The starting design was an antibody Fv that sat against the calponin-homology domain of fimbrin from Saccharomyces cerevisiae, touching it with loops from both chains. All structures and binding effects described here were computed, and none should be taken as an experimental result.

Target sequence: DMSDSQILKWAQDQVTKGGKNSTIRSFKDQALSNAHFLLDVLNGIAPGYVDYDLVTPGNTEEERYANARLAISIARKLGALIWLVPEDINEVRARLIITFIASLMTLNK

Starting design: VH: QVQLQQSGPRLVRPSQTLSLTCAISGDSISSSNVKWSWIRQSPSRGLEWLGRTYYNRRWTNDYAVSVKSRITVNPDTSRNQFTLQLNSVTPEDTALYYCARLASSYSVNGFDYWGQGTLVTVSS VL: QSALTQPASVSGSPGQSITISCTGTSSDVVILLLVTWYQQHPDKAPKVLLYYVSNRASGVSSRFSGSKSGNTASLTISGLQAEDQADYHCSSRGEDNYYVFGGGTKLTVL

Modelled complex:
């Protein structure tokens, strides 16, 4: 049974493994809203699956939604069980985001 | 400053292979935030993306549907260059060919550096 | 042919504002979020003007601006100058290709 802190550390390690340096302070961090961190986690897990040409800056609600939708789509392609919708990422629903990352952890085992 | 210098023949006969080379200075072909493409331009079709190669922990190649059966784009890390090979050319492949770098980040997404262009004529 | 439709030509007089449209044929609105605009003078390679619909590239005048509405992205050039006479291209992600370009628009400064 892993703590939120352990899940966060794992996610950060995946970001670093993929050559990215985005960070979050907690799963309530509003930086999660544009899905860049989650995309960087996915990039660490599966090189080549995140086409960064499809990623927006996340400066508008429409842009943030598109990024969240992309993150979910990639996670599904990797075989993760997905329990949330793009709005859950954009609104930073911490428990659903933790569940999302926990599903990704099962792929990398 | 990033510069892309193209080379290769300007006249190619039908059914042969069109081969062009793009030499990169001021950047590495292995840079993880950029992708390297070939794009051609003709009066009838305008600008047309053909394919790309890039490195993100592994080399990836992607090609336009219209040419994917005939095209190869190869990186050459030792010479810091990449090539276009287009097999079985016809007069419809006559065009001005460019190599270009796509920069992609959270604030930019576009072809920011282009080669000088090579007008390739396919004719008997 | 092209998934992005542009008018073939537009014209304007010095000092006026003009707008060039780039209309998608796909219902996928994400494609329009990724629109990039290029300027191309005769015998030169294209030069990027705007990323992501509206973000100006480094060194590009604030006279160039972008927007989108519905299925159309627009490039607006205010305070038109003689050196703005060029071809203008939009591009985005295509459904079958990683990049698609509009047909191009020739801007004539009268």
């Amino acid at each position: 049974d892993m703590s939120d802190s352990q899940i966060l550390k794992w996610a950060q390690d995946q970001v670093t493994k993929g050559g990215k340096n985005s960070t979050i302070r907690s799963f309530k961090d509003q930086a999660l809203s544009n899905a860049h961190f989650l995309l960087d986690v996915l990039n660490g897990i599966a090189p080549g699956y995140v086409d960064y040409d499809l990623v927006t800056p996340g400066n508008t609600e429409e842009e943030r939604y598109a990024n969240a939708r992309l993150a979910i789509s990639i996670a599904r392609k990797l075989g993760a069980l997905i329990w949330l919708v793009p709005e859950d990422i954009n609104e930073v629903r911490a428990r659903l985001i933790i569940t999302f990352i926990a599903s990704l952890m099962t792929l990398n085992k | 400053q990033v510069q892309l210098q193209q080379s290769g023949p300007r006249l190619v006969r039908p059914s042969q292979t069109l081969s062009l080379t793009c030499a990169i200075s001021g950047d590495s072909i292995s840079s993880s935030n950029v992708k390297w493409s070939w794009i051609r331009q003709s009066p009838s079709r305008g600008l047309e993306w053909l394919g790309r190669t890039y490195y993100n922990r592994r080399w990836t190649n992607d090609y336009a549907v219209s040419v994917k059966s005939r095209i190869t784009v190869n990186p050459d890390t030792s010479r810091n260059q990449f090539t276009l090979q287009l097999n079985s050319v016809t007069p419809e492949d006559t065009a001005l060919y460019y190599c270009a770098r796509l920069a992609s980040s959270y604030s930019v997404n576009g072809f920011d550096y282009w080669g000088q262009g090579t007008l390739v004529t396919v004719s008997s | 042919q092209s998934a992005l439709t542009q008018p073939a030509s537009v014209s304007g007089s010095p000092g006026q504002s003009i707008t060039i449209s780039c209309t998608g044929t796909s219902s996928d609105v994400v494609i329009l979020l990724l629109v990039t605009w290029y300027q191309q003078h005769p015998d030169k390679a294209p030069k990027v003007l705007l990323y992501y619909v509206s973000n100006r590239a480094s060194g590009v005048s604030s006279r160039f601006s972008g927007s989108k509405s519905g299925n159309t992205a627009s490039l607006t050039i205010s305070g038109l100058q003689a050196e703005d006479q060029a071809d203008y291209h939009c591009s985005s992600r295509g459904e079958d290709n990683y990049y698609v370009f509009g047909g191009g628009t020739k801007l004539t400064v009268l």

Binder residues carry the prefix H: (heavy) or L: (light), and target residues carry none. Numbering runs sequentially along each chain.

H:K35 and H:R52 formed salt bridges with both D51 and D53, and L:R93 with D51, while H:S104, H:N109 and L:Y99 hydrogen-bonded to D53. H:Y106 lay against H36, Y52 and V55, and H:R57 reached the backbone of K17, N43 and G44. Elsewhere, L:L34 covered L54 and the framework residue L:K68 paired with E62.

The variant H:R57G + H:S104R + L:L34P was predicted to bind far more weakly than the starting design. It could not be placed reliably on the target, so its contacts were unknown. The substitutions removed an arginine that bonded to target backbone, enlarged a serine beside D53 and put proline in place of the leucine covering L54. Any of these could have contributed.

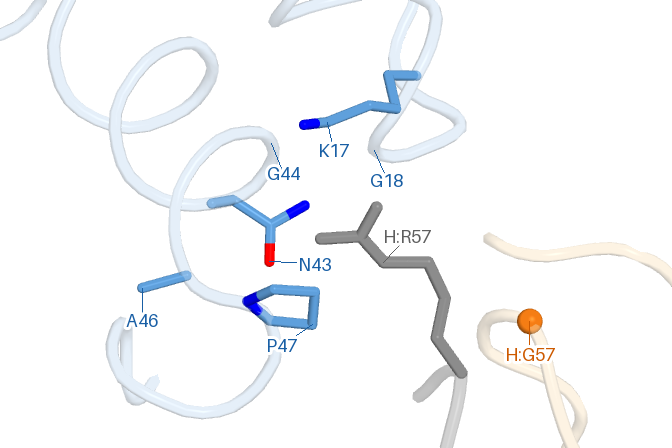
H:R57G near target K17, N43, G44 and P47, with the old side chain in gray, the new residue in orange and target residues in blue. Here and below, any dashes link polar atoms that lie close in one sampled model; the text follows the consensus of the predictions, so the two can differ.

With H:R57G + H:N109P + L:Y99R, predicted binding was reduced. L:R99 formed a salt bridge with D53, but neither the glycine nor the proline kept a lasting contact, and L:L33 left T56 and E63. The added charge pair apparently could not offset these losses.

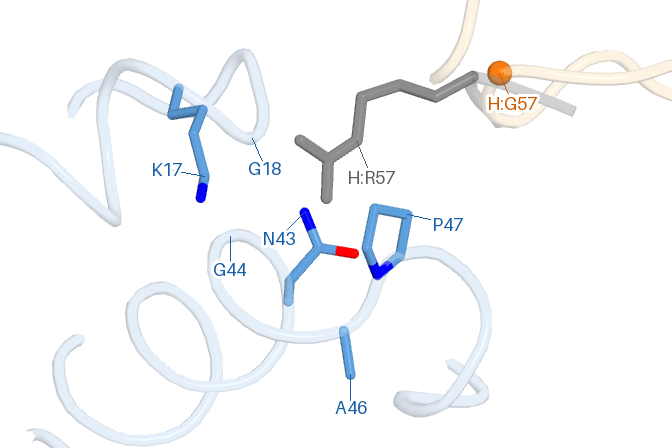
H:R57G beside target K17, N43, G44 and P47.

H:R57N alone left predicted binding essentially unchanged, and the starting design was retained. The shorter asparagine gave up the arginine's hydrogen bonds to target backbone and only grazed P47, which suggested that those bonds brought little net benefit.

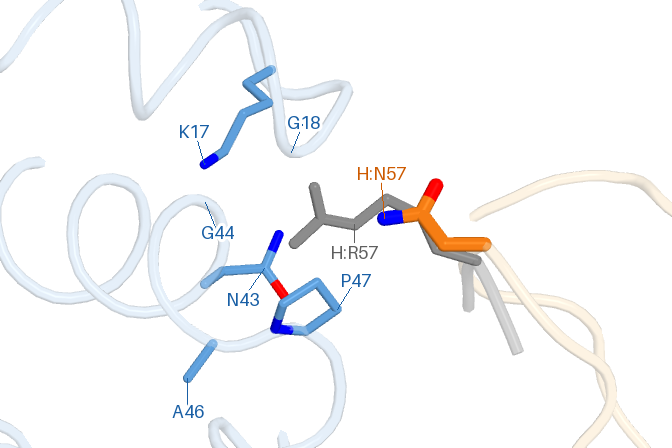
H:R57N with target K17, N43, G44 and P47.

H:L102K came out ahead in the prediction and became the best design so far. The leucine in heavy CDR3 had hardly reached D53, whereas lysine formed a salt bridge with it. A flexible cation probably suited this carboxylate better than a hydrocarbon did, enough to outweigh the lost hydrogen bond between H:S104 and the Y52 backbone.

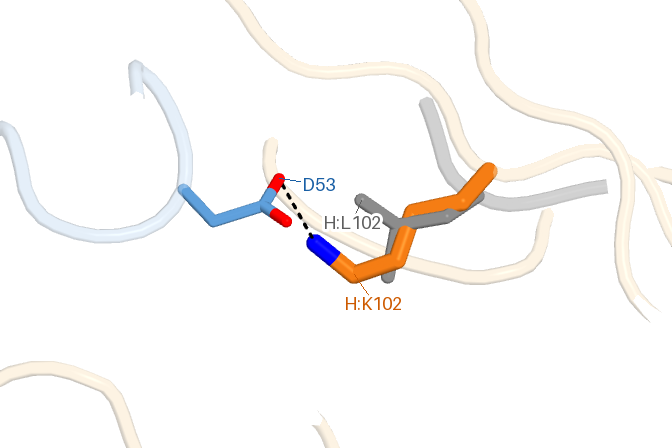
H:L102K next to target D53.

Added to that design, L:R93Y was predicted to be harmless but offered no advantage and was not kept. Tyrosine in light CDR3 preserved the packing against L54 and gave up the salt bridge to D51. Meanwhile H:R52 paired with D51 and H:N56 bonded to N43, as they had at the start, perhaps in compensation.

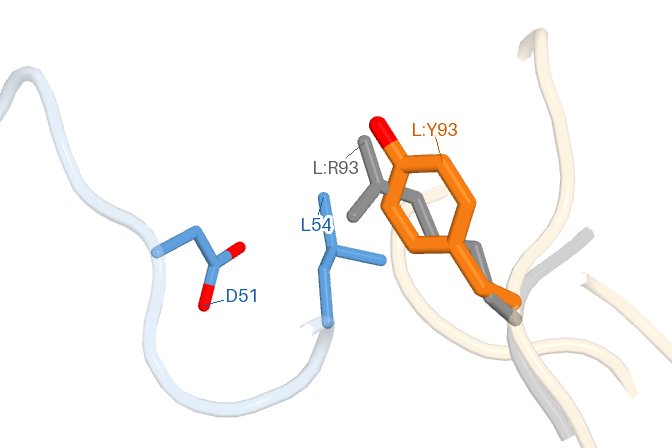
L:R93Y beside target D51 and L54.

The predicted effect of H:R57S + H:N109G + L:L33K was negative. Serine still touched P47, but glycine lost the bond to the D53 backbone, and lysine found no stable partner where leucine had rested against E62 and E63. The L:K68 bridge to E62 also disappeared, and new light-chain contacts with P57 and N59 seemed insufficient to compensate. Placing a cation near acids did not guarantee a salt bridge.

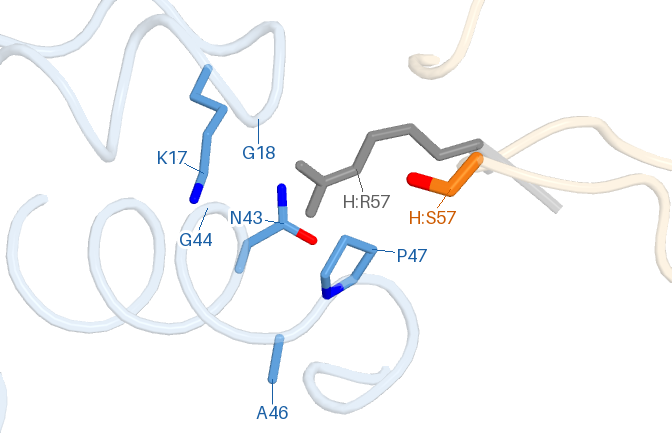
H:R57S with target N43, G44 and P47.

L:L32P was predicted to be harmful. Neither residue held a lasting contact with the target, so direct interactions did not explain the result. Proline restricts the backbone and lacks an amide hydrogen, and it may have disturbed the light CDR1 loop that presented L:L33 and L:L34.

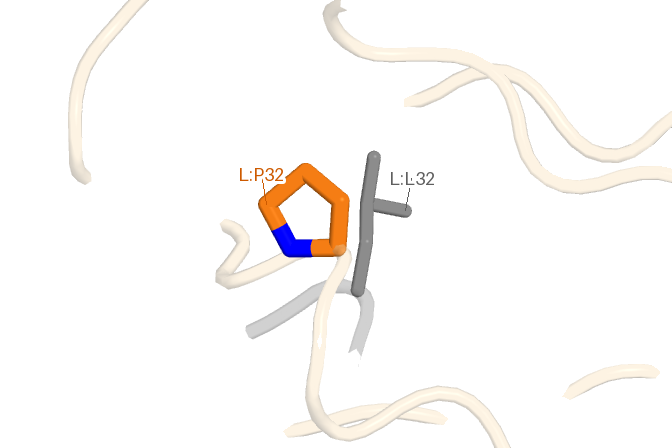
L:L32P, with no target residue close enough to be drawn.

H:S104Y + H:Y106K + L:Y99I came out behind the best design so far in the prediction. H:Y106 had lain against H36, Y52 and V55 and hydrogen-bonded to D40, whereas lysine merely brushed H36 and P57. Isoleucine lost the hold that L:Y99 had on D53. The new H:Y104 took over the packing against Y52 and V55, but this relocated ring apparently did not cover the combined losses.

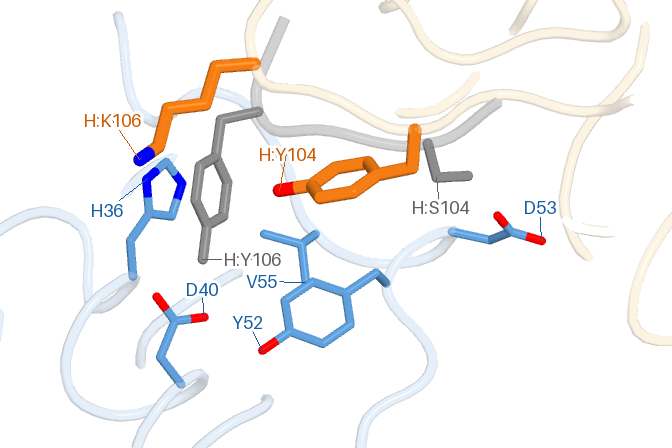
H:Y106K and H:S104Y among target H36, D40, Y52, D53 and V55.

Predicted binding was about the same after H:R52K, which was not carried forward. The lysine in heavy CDR2 kept the positive charge but lost the salt bridge to D53. With H:K35 and H:K102 already serving that aspartate, the bridge may have been dispensable.

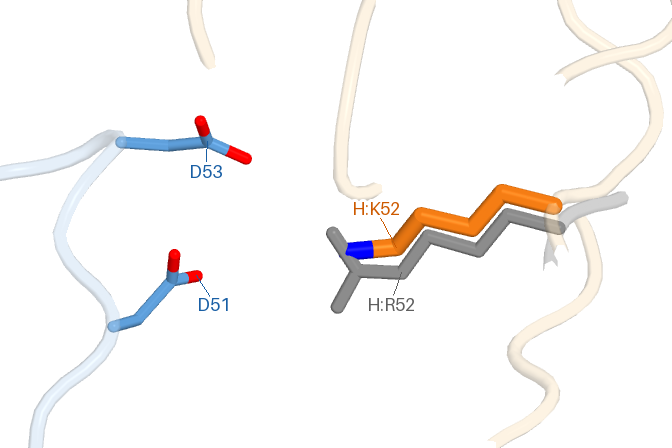
H:R52K near target D51 and D53.

The variant H:R57Y + H:Y106S + L:Y98G was predicted to bind more weakly. H:Y57 settled against G18 and P47 and bonded to the G19 backbone, while the glycine cost only a glancing contact with D51. Serine, however, reproduced none of the interactions of H:Y106, and H:N109 let go of the D53 backbone. Loss of the heavy CDR3 ring was a plausible cause, though it was not tested alone.

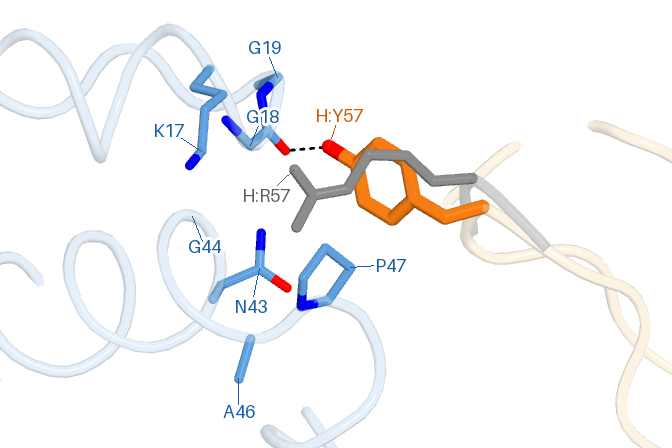
H:R57Y alongside target G18, G19, N43 and P47.

H:K35W + H:S104L + H:Y106H reduced predicted binding. Tryptophan in heavy CDR1 exchanged a salt bridge with D53 for packing against Y52 and D53, and leucine exchanged a hydrogen bond to D53 for contact with Y52. Histidine, although aromatic, made no persistent contact in place of tyrosine. Nonpolar bulk seemed a poor trade for the aspartate's polar partners and the tyrosine's fit.

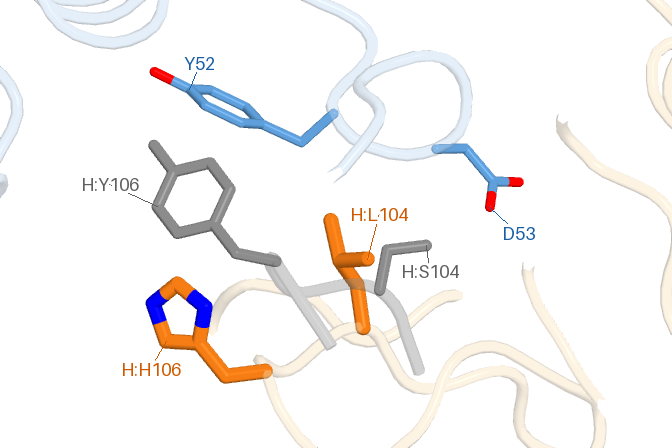
H:Y106H and H:S104L near target Y52 and D53, with the old binder laid onto the new pose.

For H:N56R + H:Y106M + L:L34D, the predicted effect was strongly negative. No dependable binding geometry emerged, leaving only the old contacts as a guide. H:N56 had been marginal in the best design so far, but methionine removed a well-seated ring, and aspartate put a negative charge where leucine had covered L54, next to the target's acidic stretch. Either could have been costly, as could the bulk of the arginine.

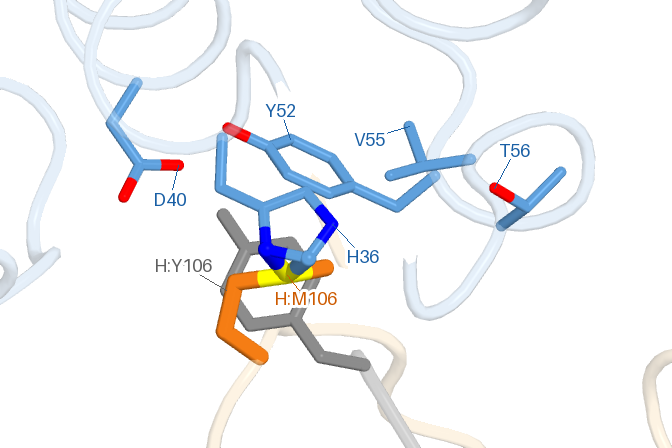
H:Y106M with target H36, D40, Y52 and V55.

H:R57F was neutral in the prediction and was not adopted. Phenylalanine lay against G18 and P47 but could not hydrogen-bond to the N43 backbone. Together with the asparagine variant, this suggested a position tolerant of quite different side chains.

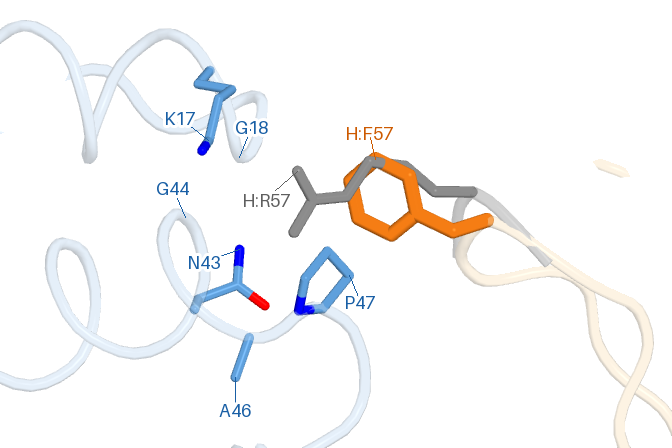
H:R57F beside target G18, N43 and P47.

H:S104R + L:Y52N + L:R93S came out about level in the prediction, so the best design so far still carried only H:L102K. H:R104 leaned on target Y52 instead of bonding to D53, L:N52 kept contact with P57 but lost the V55 backbone, and L:S93 touched D53 instead of D51 and L54. Contacts gained by H:R52 with D51, H:N56 with N43 and L:L34 with T56 may have restored the balance. H:S104R was thus tolerable in at least one setting.

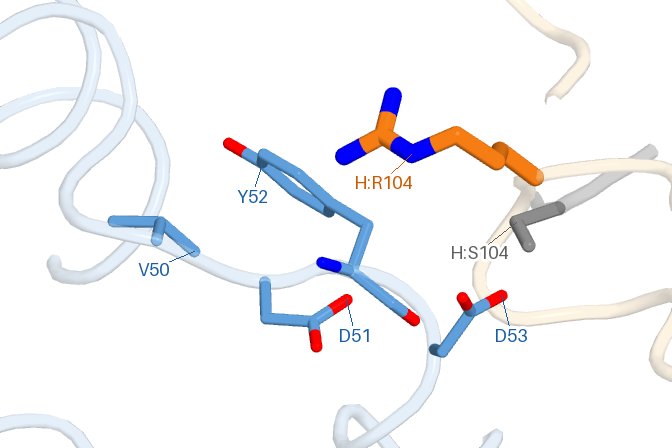
H:S104R near target V50, D51, Y52 and D53.

With H:K102R + L:R93Y + L:Y99K, predicted binding was improved, and all three substitutions were kept. H:R102 preserved the salt bridge to D53, and L:K99 added another where tyrosine had offered a hydrogen bond. L:Y93 bonded to D51 and D53 while still covering L54, and H:R52 regained D51. Because L:R93Y had been neutral alone, the gain probably arose from the other substitutions or from the combination, which moved a positive charge toward D53.

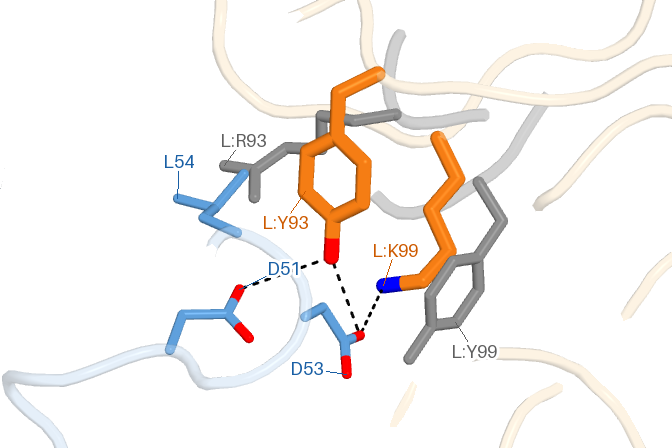
L:R93Y and L:Y99K with target D51, D53 and L54.

This variant was the best overall. It differed from the starting design by H:L102R + L:R93Y + L:Y99K and was predicted to bind far more tightly than that design, through a confidently modelled interface.

Final design: VH: QVQLQQSGPRLVRPSQTLSLTCAISGDSISSSNVKWSWIRQSPSRGLEWLGRTYYNRRWTNDYAVSVKSRITVNPDTSRNQFTLQLNSVTPEDTALYYCARRASSYSVNGFDYWGQGTLVTVSS VL: QSALTQPASVSGSPGQSITISCTGTSSDVVILLLVTWYQQHPDKAPKVLLYYVSNRASGVSSRFSGSKSGNTASLTISGLQAEDQADYHCSSYGEDNYKVFGGGTKLTVL

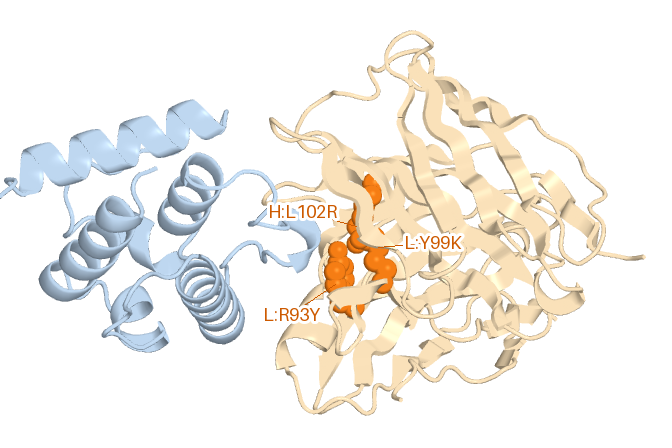
The whole final complex, with the target in pale blue, the binder in pale orange and the side chains that differ from the start as orange spheres.

The predictions favored a binder that surrounded D51 and especially D53 with cations and hydrogen-bond donors. The clearest evidence was for a long basic side chain at H:102, where lysine helped on its own and arginine kept the same bridge. H:K35, H:R52 and L:K99 completed the charged cluster, supported by hydrogen bonds from L:Y93, H:S104 and H:N109. Charge was not needed everywhere, since H:57 and L:93 each accepted a neutral replacement.

Around this cluster, the favored designs kept tyrosine at H:106 against H36 and V55, leucine at L:34 against L54, and leucine at L:33 against E62 and E63. Every variant that replaced one of these, or H:N109, fell behind in the prediction, although always with other substitutions present. The predictions therefore argued against giving up that packing, against trading the polar partners of D53 for nonpolar bulk, and against proline in light CDR1, even at a position that did not touch the target.